# A nanobody against a head decoration protein

Our target is a head decoration protein from a Neisseriales bacterium. The site spans mainly strands and loops, mixing aromatic, polar and charged side chains.

Target sequence: MEVKMPNVFKDEYQNYDNLLTEATVKYTTGTETLQKGNKLKRGAVLGYISGTDKVTLVNKGATDTSKSVYCILATDIDATDKDMVVPVYYSGGFNTRNLTFGGNDTYKDHKLSARLVSIFFNSIPRG

Starting nanobody sequence: QVQLVESGGGVVQTGDSLMLSCTVSGHISNIEWYGWFRQTPRKQREFVAAIFDINGSTIYGNSVKGRFTVSRDNAKNMVYLRMNSLKPEDTAVYFCAVTIRSPYGGYFDFGTDYWGQGTQVTVSS

Folding the sequences together gives this model.
């Protein structure tokens, strides 16, 4: 008797062999309040501002908790004139190409704090 | 290319329900999320609701949580916004948006956003 294999999705097995595929990194999502004064594009890396329950563009030069990565903005948003509720990623793996940071920061300035909140940076060529 | 067309807008009374639809056409593989936004005159566009493809989660802006529901029909490439208990403050042009991502290496490469032209919702007192 021939046993019917469950949908042989394994015929597309190359994605299953990649240790850093999206299937191996859990993406969690939610909402945050983006502090007034921010006009940001999707992929902006955000820090949490202690005591305010708000987020802002991460900056290593900040004197508060917003110097460390908290989440990543999932949409373009113009919060210049008021606080805005925004969709965010709390965890997952992200290509560094389209991430943005405050000041002159790069992903290297924030890789450690991101890792500690389950946000993983990688440079992946697009082709 | 990706095109979005919203429908279902109109004039309703306070307390009514309305369902908006968004048809997504074109090269629609690798959608990262579907979103609904709204805008009133002289104000910045505000987030209403989103459904993320990668984990299936739905999220809502604070002013609509508990009243609005976002959902999708992948077979029809449609996304919906069910709006219950409508208030005059919900009066706005509602926009559908989608984001397309690259699947390389299991890491997100944030892709291109696509936006519809909007549909007017007016809630009378």
């Amino acid at each position: 008797m021939e046993v019917k294999m469950p949908n042989v999705f394994k015929d597309e097995y190359q994605n299953y062999d990649n240790l850093l595929t999206e299937a191996t990194v859990k993406y969690t999502t939610g909402t945050e309040t983006l502090q007034k004064g921010n006009k940001l594009k999707r992929g902006a890396v955000l820090g949490y501002i202690s005591g305010t329950d708000k987020v802002t563009l991460v900056n290593k030069g900040a004197t508060d908790t917003s110097k460390s990565v908290y989440c990543i903005l999932a949409t373009d948003i113009d919060a210049t004139d008021k606080d805005m509720v925004v969709p965010v990623y709390y965890s997952g793996g992200f290509n560094t190409r389209n991430l943005t940071f405050g000041g002159n920061d790069t992903y290297k300035d924030h890789k450690l704090s991101a890792r500690l909140v389950s946000i993983f940076f990688n440079s992946i060529p697009r082709g | 290319q990706v095109q979005l067309v919203e429908s279902g807008g109109g004039v309703v009374q306070t307390g009514d329900s309305l369902m908006l639809s968004c048809t997504v056409s074109g090269h629609i593989s690798n959608i990262e999320w579907y979103g609904w936004f709204r805008q009133t005159p002289r104000k910045q566009r505000e987030f209403v609701a989103a459904i993320f493809d990668i984990n299936g989660s739905t999220i809502y802006g604070n002013s609509v949580k508990g009243r609005f529901t976002v959902s999708r029909d992948n077979a029809k490439n449609m996304v919906y916004l069910r709006m219950n208990s409508l208030k005059p403050e919900d009066t706005a042009v509602y926009f559908c948006a989608v984001t397309i991502r690259s699947p390389y290496g299991g890491y997100f490469d944030f892709g291109t956003d696509y936006w519809g032209q909007g549909t007017q919702v007016t809630v009378s007192s």

Every structure and binding outcome I describe is computed rather than measured. Numbering runs sequentially along each chain, with no antibody scheme.

## CDR1 and CDR2

We begin with a mutant that changes binder Glu32 to Trp and Ser57 to Thr. The predicted verdict: strongly destabilizing for binding. Originally, Glu32 hydrogen-bonds to target Tyr89, and Ser57 to target Thr29. The mutant cannot be placed reliably. A bulky indole may fit poorly here, but we cannot separate the two replacements. The starting design remains the running best.

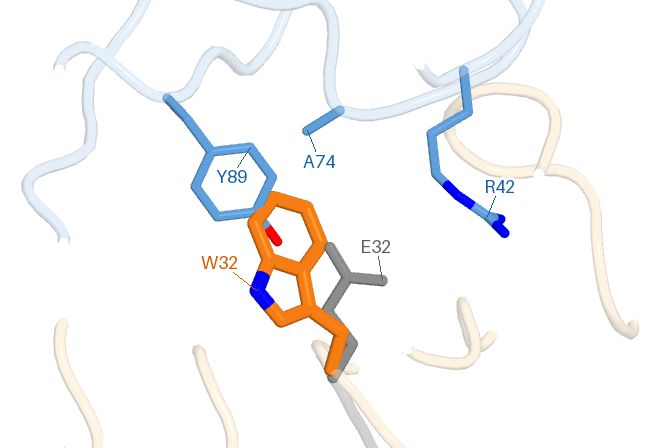
Binder Glu32 to Trp on the earlier pose, with the old side chain gray, the new one orange, and target Arg42, Ala74 and Tyr89 blue. These views use one predicted model apiece and draw its polar contacts as dashes; the discussion ignores those that don't recur across predictions.

## The middle of CDR3

The way I see it, binder Tyr104 to Ser is a predicted gain for binding. The tyrosine rests against target Arg126, whereas serine makes no lasting contact. The ring seems dispensable, though the contacts don't explain the gain. We carry Ser104 forward.

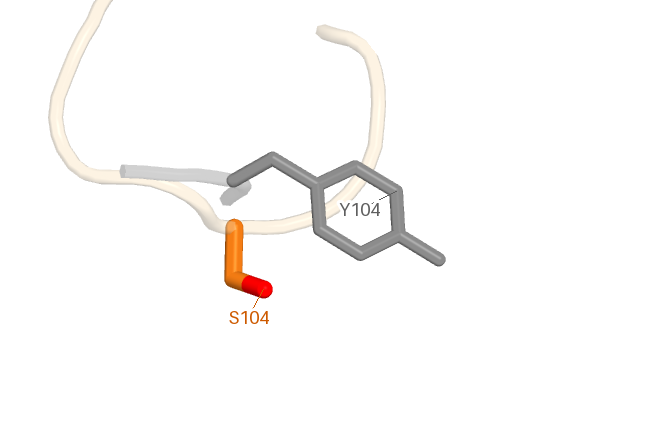
Binder Tyr104 to Ser on the new pose, with no target residue near enough to draw.

After binder Phe108 to Pro, the modelled interface is plausibly far less stable. Phe108 lies against target Tyr27, Tyr89 and Phe94, while its backbone pairs with target Gly93 and Asn95. Proline lacks both the aromatic ring and the backbone NH, which may be why no convincing complex emerges. We keep Phe108.

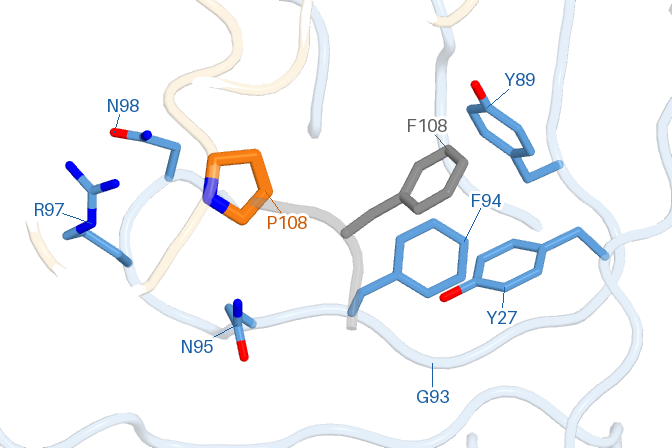
Binder Phe108 to Pro on the earlier pose, near target Tyr27, Tyr89, Phe94 and Asn95.

The computed outcome of binder Gly106 to Asn is a large loss of target engagement. The glycine backbone hydrogen-bonds to target Tyr27; with asparagine, the binder's placement is uncertain. Perhaps the loop needs glycine's small size or unusual backbone angles. Glycine stays.

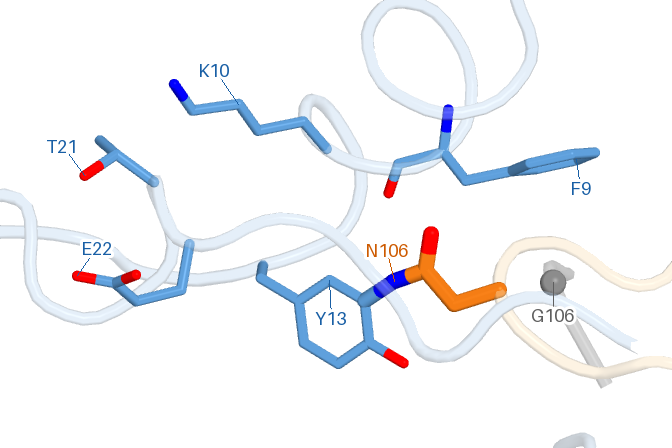
Binder Gly106 to Asn, with target Tyr13, Thr21 and Glu22.

Carrying Phe110 to Pro, the binder is predicted to be severely impaired relative to the running best. Phe110 nestles among target Arg42, Gly43, Ile72, Tyr89, Phe94 and Leu99, with a backbone hydrogen bond to target Asn98. The mutant has no dependable pose. Proline probably leaves this largely hydrophobic pocket underfilled and distorts the loop, so we drop it.

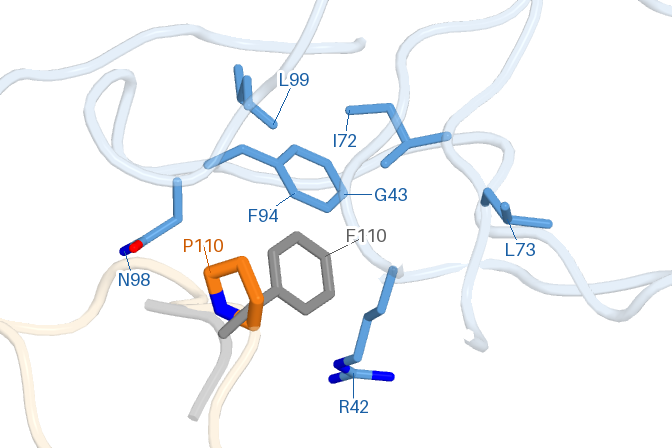
Binder Phe110 to Pro, with target Arg42, Ile72, Phe94 and Leu99.

## Side chains of CDR2 and CDR3

Our model estimates that binder Phe52 to Leu greatly diminishes binding. This CDR2 ring touches target Thr29, Ala74, Pro87 and Tyr89. Leucine is also hydrophobic, yet yields no trustworthy arrangement, suggesting that size and flatness matter. We retain Phe52.

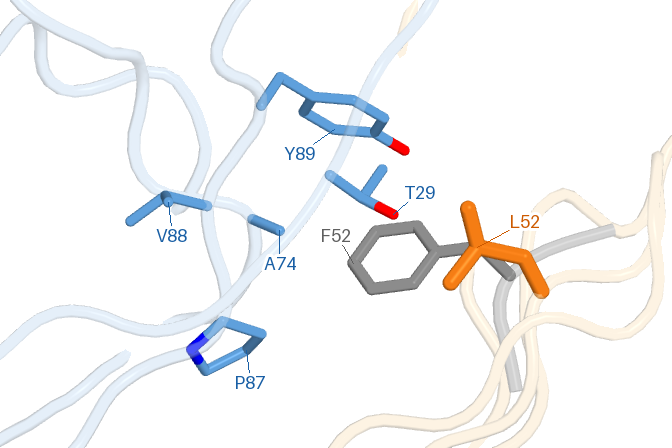
Binder Phe52 to Leu on the earlier pose, near target Thr29, Ala74, Pro87 and Tyr89.

Next mutant: binder Tyr107 to His, in CDR3. Predicted verdict: strongly destabilizing. Tyr107 spreads across target Thr21, Gly93, Phe94, Phe120 and Asn122, and its backbone bonds to target Asn95. With histidine the pose is unresolved, perhaps because a smaller, more polar ring covers this surface poorly. We set it aside.

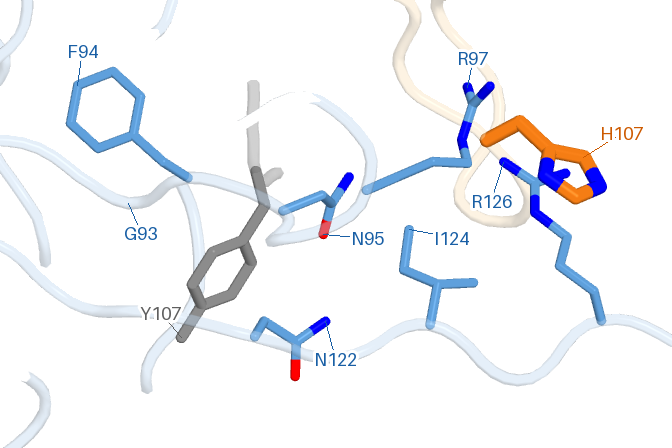
Binder Tyr107 to His on the earlier pose, near target Gly93, Phe94 and Asn122.

As I read the prediction, binder Tyr107 to Gly is a heavy loss for binding. The side chain covering that same patch disappears, and no clear pose remains. Lost packing and a floppier loop could both contribute. Tyr107 stays.

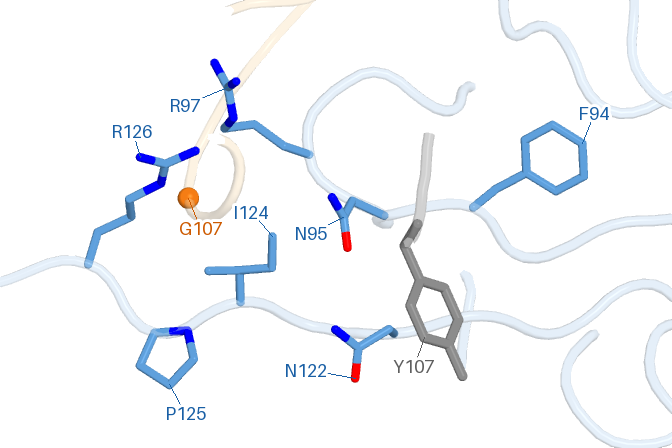
Binder Tyr107 to Gly on the earlier pose, near target Phe94, Asn95 and Asn122.

With binder Asp109 to Tyr, the computed interface looks much less stable. Asp109 touches target Asn95, forms a salt bridge with target Arg97 and hydrogen-bonds to target Asn98. The mutant's contacts are uncertain, but a neutral ring cannot supply that charge pairing, a likely reason for the loss. We keep the aspartate.

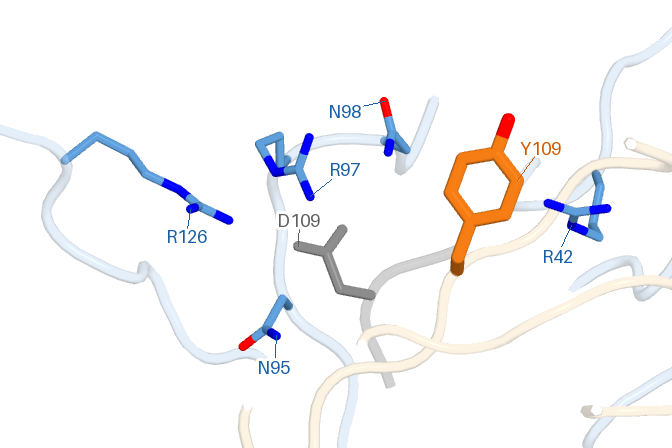
Binder Asp109 to Tyr on the earlier pose, near target Asn95, Arg97 and Asn98.

For target engagement, the predicted outcome of binder Phe52 to Asp is a large loss. A short acid replaces the ring lying against target Ala74, Pro87 and Tyr89, and no credible complex results. Burying a charge there is presumably costly, and the running best is unchanged.

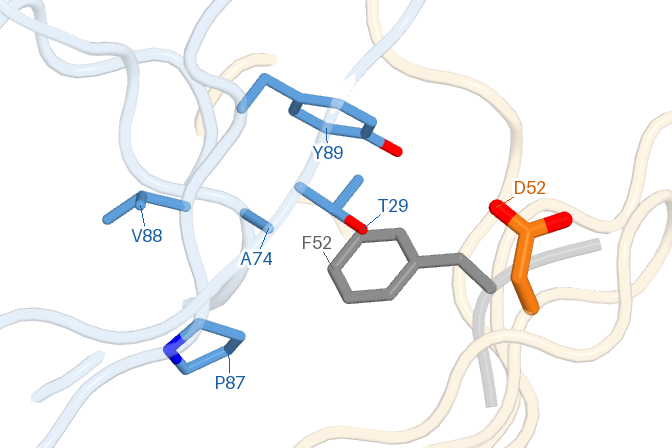
Binder Phe52 to Asp on the earlier pose, near target Ala74, Pro87 and Tyr89.

## Around target Tyr89 and Thr29

Carrying Glu32 to Asp, the binder improves on the running best in predicted binding. In the running best, Glu32 already pairs with target Arg42 and hydrogen-bonds to target Tyr89. Aspartate keeps both interactions while its packing shifts from Tyr89 to Arg42. Meanwhile, binder Phe110 trades packing against target Leu99 for Asn98. The shorter acid may hold the same network more snugly. We adopt Asp32.

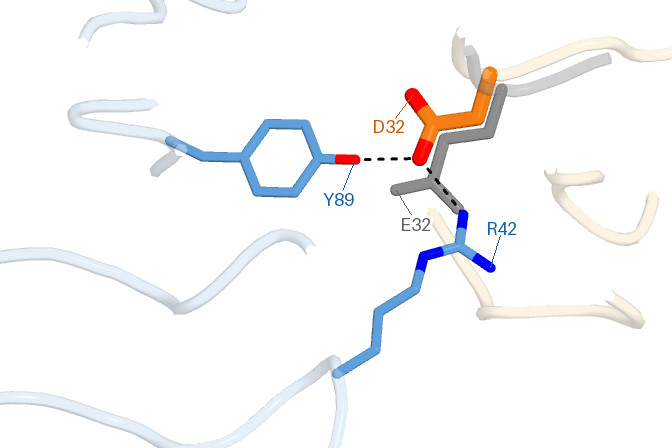
Binder Glu32 to Asp, with target Arg42 and Tyr89.

Our model estimates that binder Asp32 to Met with Phe52 to His sharply diminishes binding. Methionine cannot form the salt bridge to target Arg42, and histidine brings polarity to the patch around target Pro87. The mutant has no reliable placement, and either replacement could be responsible. Neither is kept.

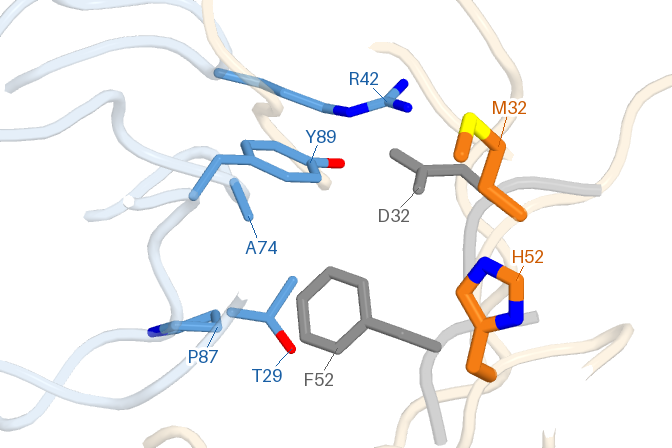
Binder Asp32 to Met and Phe52 to His on the earlier pose, near target Arg42, Pro87 and Tyr89.

Now binder Phe52 to Leu returns, this time alongside Asp32. The computed verdict: again strongly destabilizing. Phenylalanine's contacts with target Thr29, Ala74, Pro87 and Tyr89 give way to an uncertain pose. Asp32 apparently cannot compensate, so Phe52 remains.

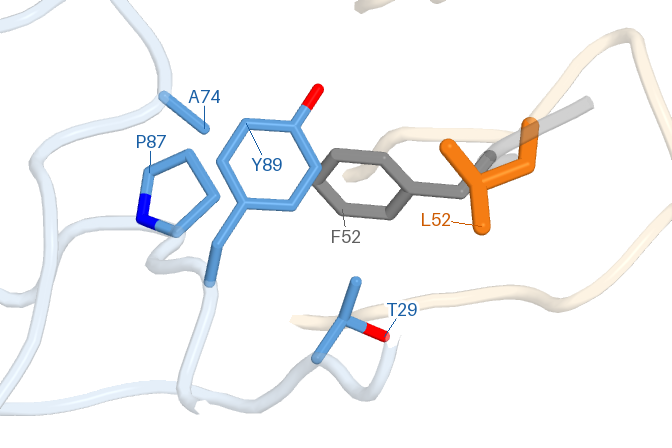
Binder Phe52 to Leu, with target Thr29, Ala74, Pro87 and Tyr89.

To my eye, binder Asn55 to Asp is a major predicted loss for binding. This CDR2 asparagine hydrogen-bonds to target Thr29 and the backbone of target Tyr27. Aspartate holds no persistent contact, and binder Phe52 and Ile54 lose some packing too. The shape is similar, so I suspect the missing amide donor or the added charge. We keep Asn55.

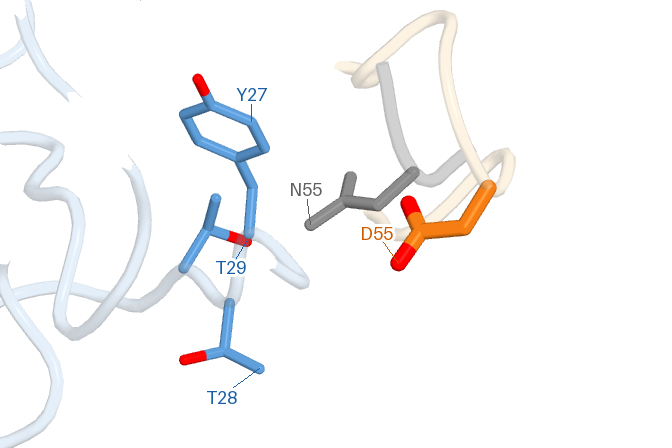
Binder Asn55 to Asp, with target Tyr27, Thr28 and Thr29.

## CDR3 and its base

After binder Asp113 to Glu, the modelled interface is plausibly more stable. Asp113 merely sits near the like charge of target Asp76. Glutamate still faces that charge, but touches target Arg42 and Asp76 and hydrogen-bonds to target Thr75 and the Asp76 backbone. Its extra reach probably makes the difference. Binder Ser104 and Gly106 also gain backbone bonds to target Asn95 and Glu22, respectively. Glu113 joins the running best.

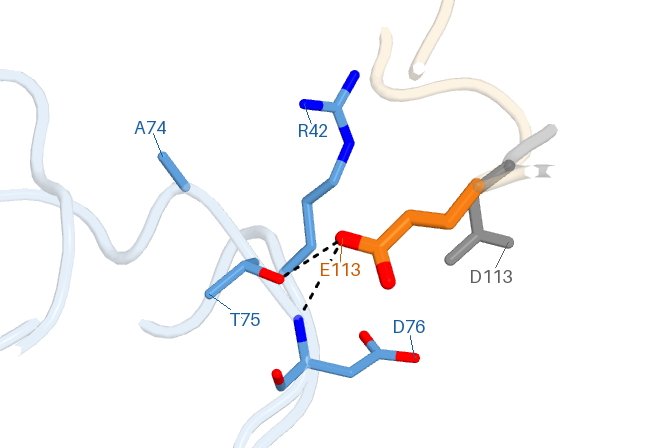
Binder Asp113 to Glu, with target Arg42, Thr75 and Asp76.

The expected outcome of binder Tyr107 to Lys with Phe110 to Tyr is a steep loss of engagement. Both original rings touch target Phe94 and its surroundings. Lys107 finds no steady partner, while Tyr110, out of the pocket, only grazes target Arg126. Binder Arg101 also loses its salt bridge to target Glu22. Either the charge or the hydroxyl might be at fault, and we discard both.

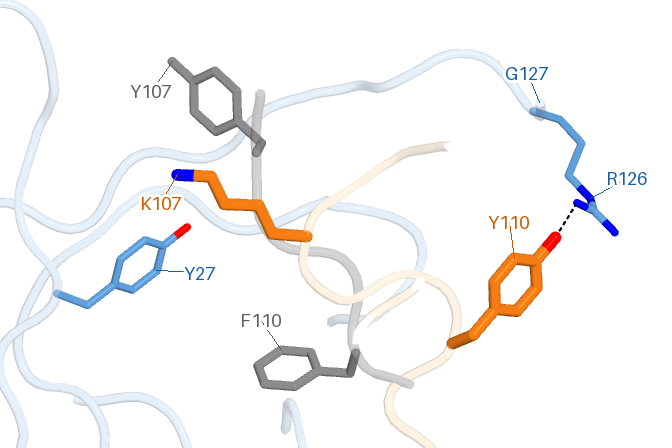
Binder Tyr107 to Lys and Phe110 to Tyr on the new pose, near target Tyr27, Arg126 and Gly127.

Carrying Thr99 to Glu, the binder falls far below the running best in predicted binding. Threonine hydrogen-bonds to target Arg42, and glutamate makes a salt bridge there instead. But binder Ile100, Arg101 and Ser104 lose their links to target Arg42, Glu22 and Asn95, respectively. One attractive charge pair seems to cost the loop its wider fit, so we leave it behind.

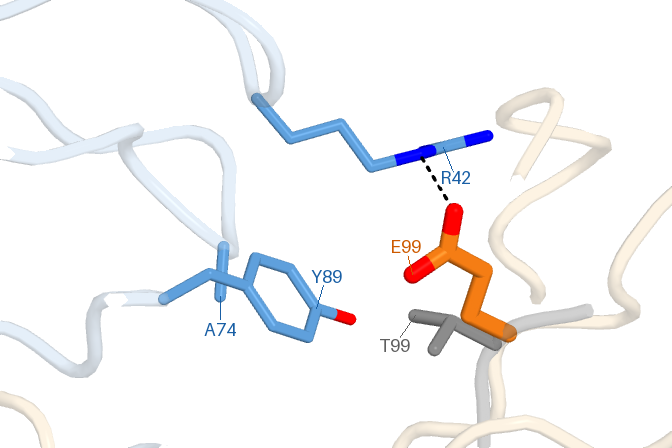
Binder Thr99 to Glu, with target Arg42, Ala74 and Tyr89.

Our model estimates that binder Thr99 to Ala with Ser104 to Ala boosts binding. Ala99 gives up the hydrogen bond to target Arg42 but still touches it. Binder positions 104 and 107 lose backbone bonds to target Asn95, leaving Ala104 without a regular partner. In exchange, binder Gly111 gains a backbone bond to target Arg42, and binder Ile54 reaches target Tyr89. Smaller side chains may let the loop settle, though neither replacement earns the credit alone. We keep both.

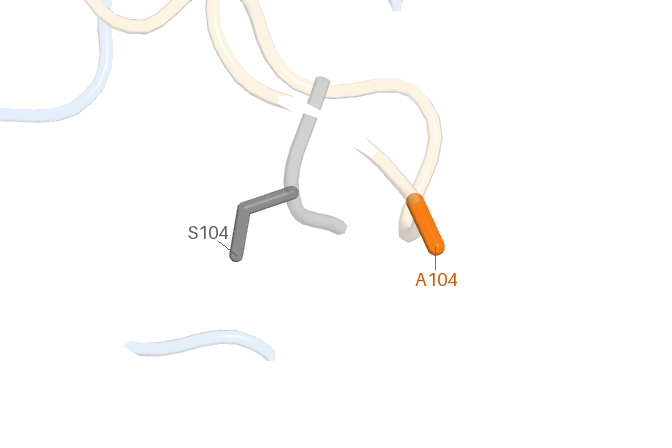
Binder Ser104 to Ala on the new pose, with no target residue near enough to draw.

## The whole interface

That mutant is the overall best, combining binder Asp32, Ala99, Ala104 and Glu113. It is predicted to bind far better than the start, with a confidently modelled interface.

Final sequence: QVQLVESGGGVVQTGDSLMLSCTVSGHISNIDWYGWFRQTPRKQREFVAAIFDINGSTIYGNSVKGRFTVSRDNAKNMVYLRMNSLKPEDTAVYFCAVAIRSPAGGYFDFGTEYWGQGTQVTVSS

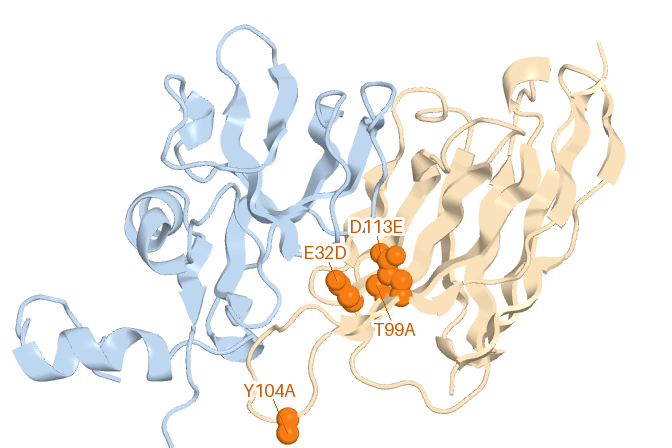
The final complex, with the target pale blue, the binder pale orange and side chains that differ from the start as orange spheres.

So what does this target want? The predictions favor phenylalanines at binder positions 52, 108 and 110, gathered around target Tyr89, with glycine at 106 and tyrosine at 107. Bear in mind that proline is the only replacement tested alone at 108 and 110.

Around that core, they favor well-placed polar groups on the binder: a short acid at 32 for target Arg42 and Tyr89, an amide at 55 for target Tyr27 and Thr29, an acid at 109 for target Arg97, and a longer acid at 113 to reach target Thr75. Small, neutral side chains suit binder positions 99 and 104.

The predictions argue against giving up the core rings, putting proline where the CDR3 backbone bonds to the target, or adding an acid at binder position 52, 55 or 99, even when it makes a new salt bridge.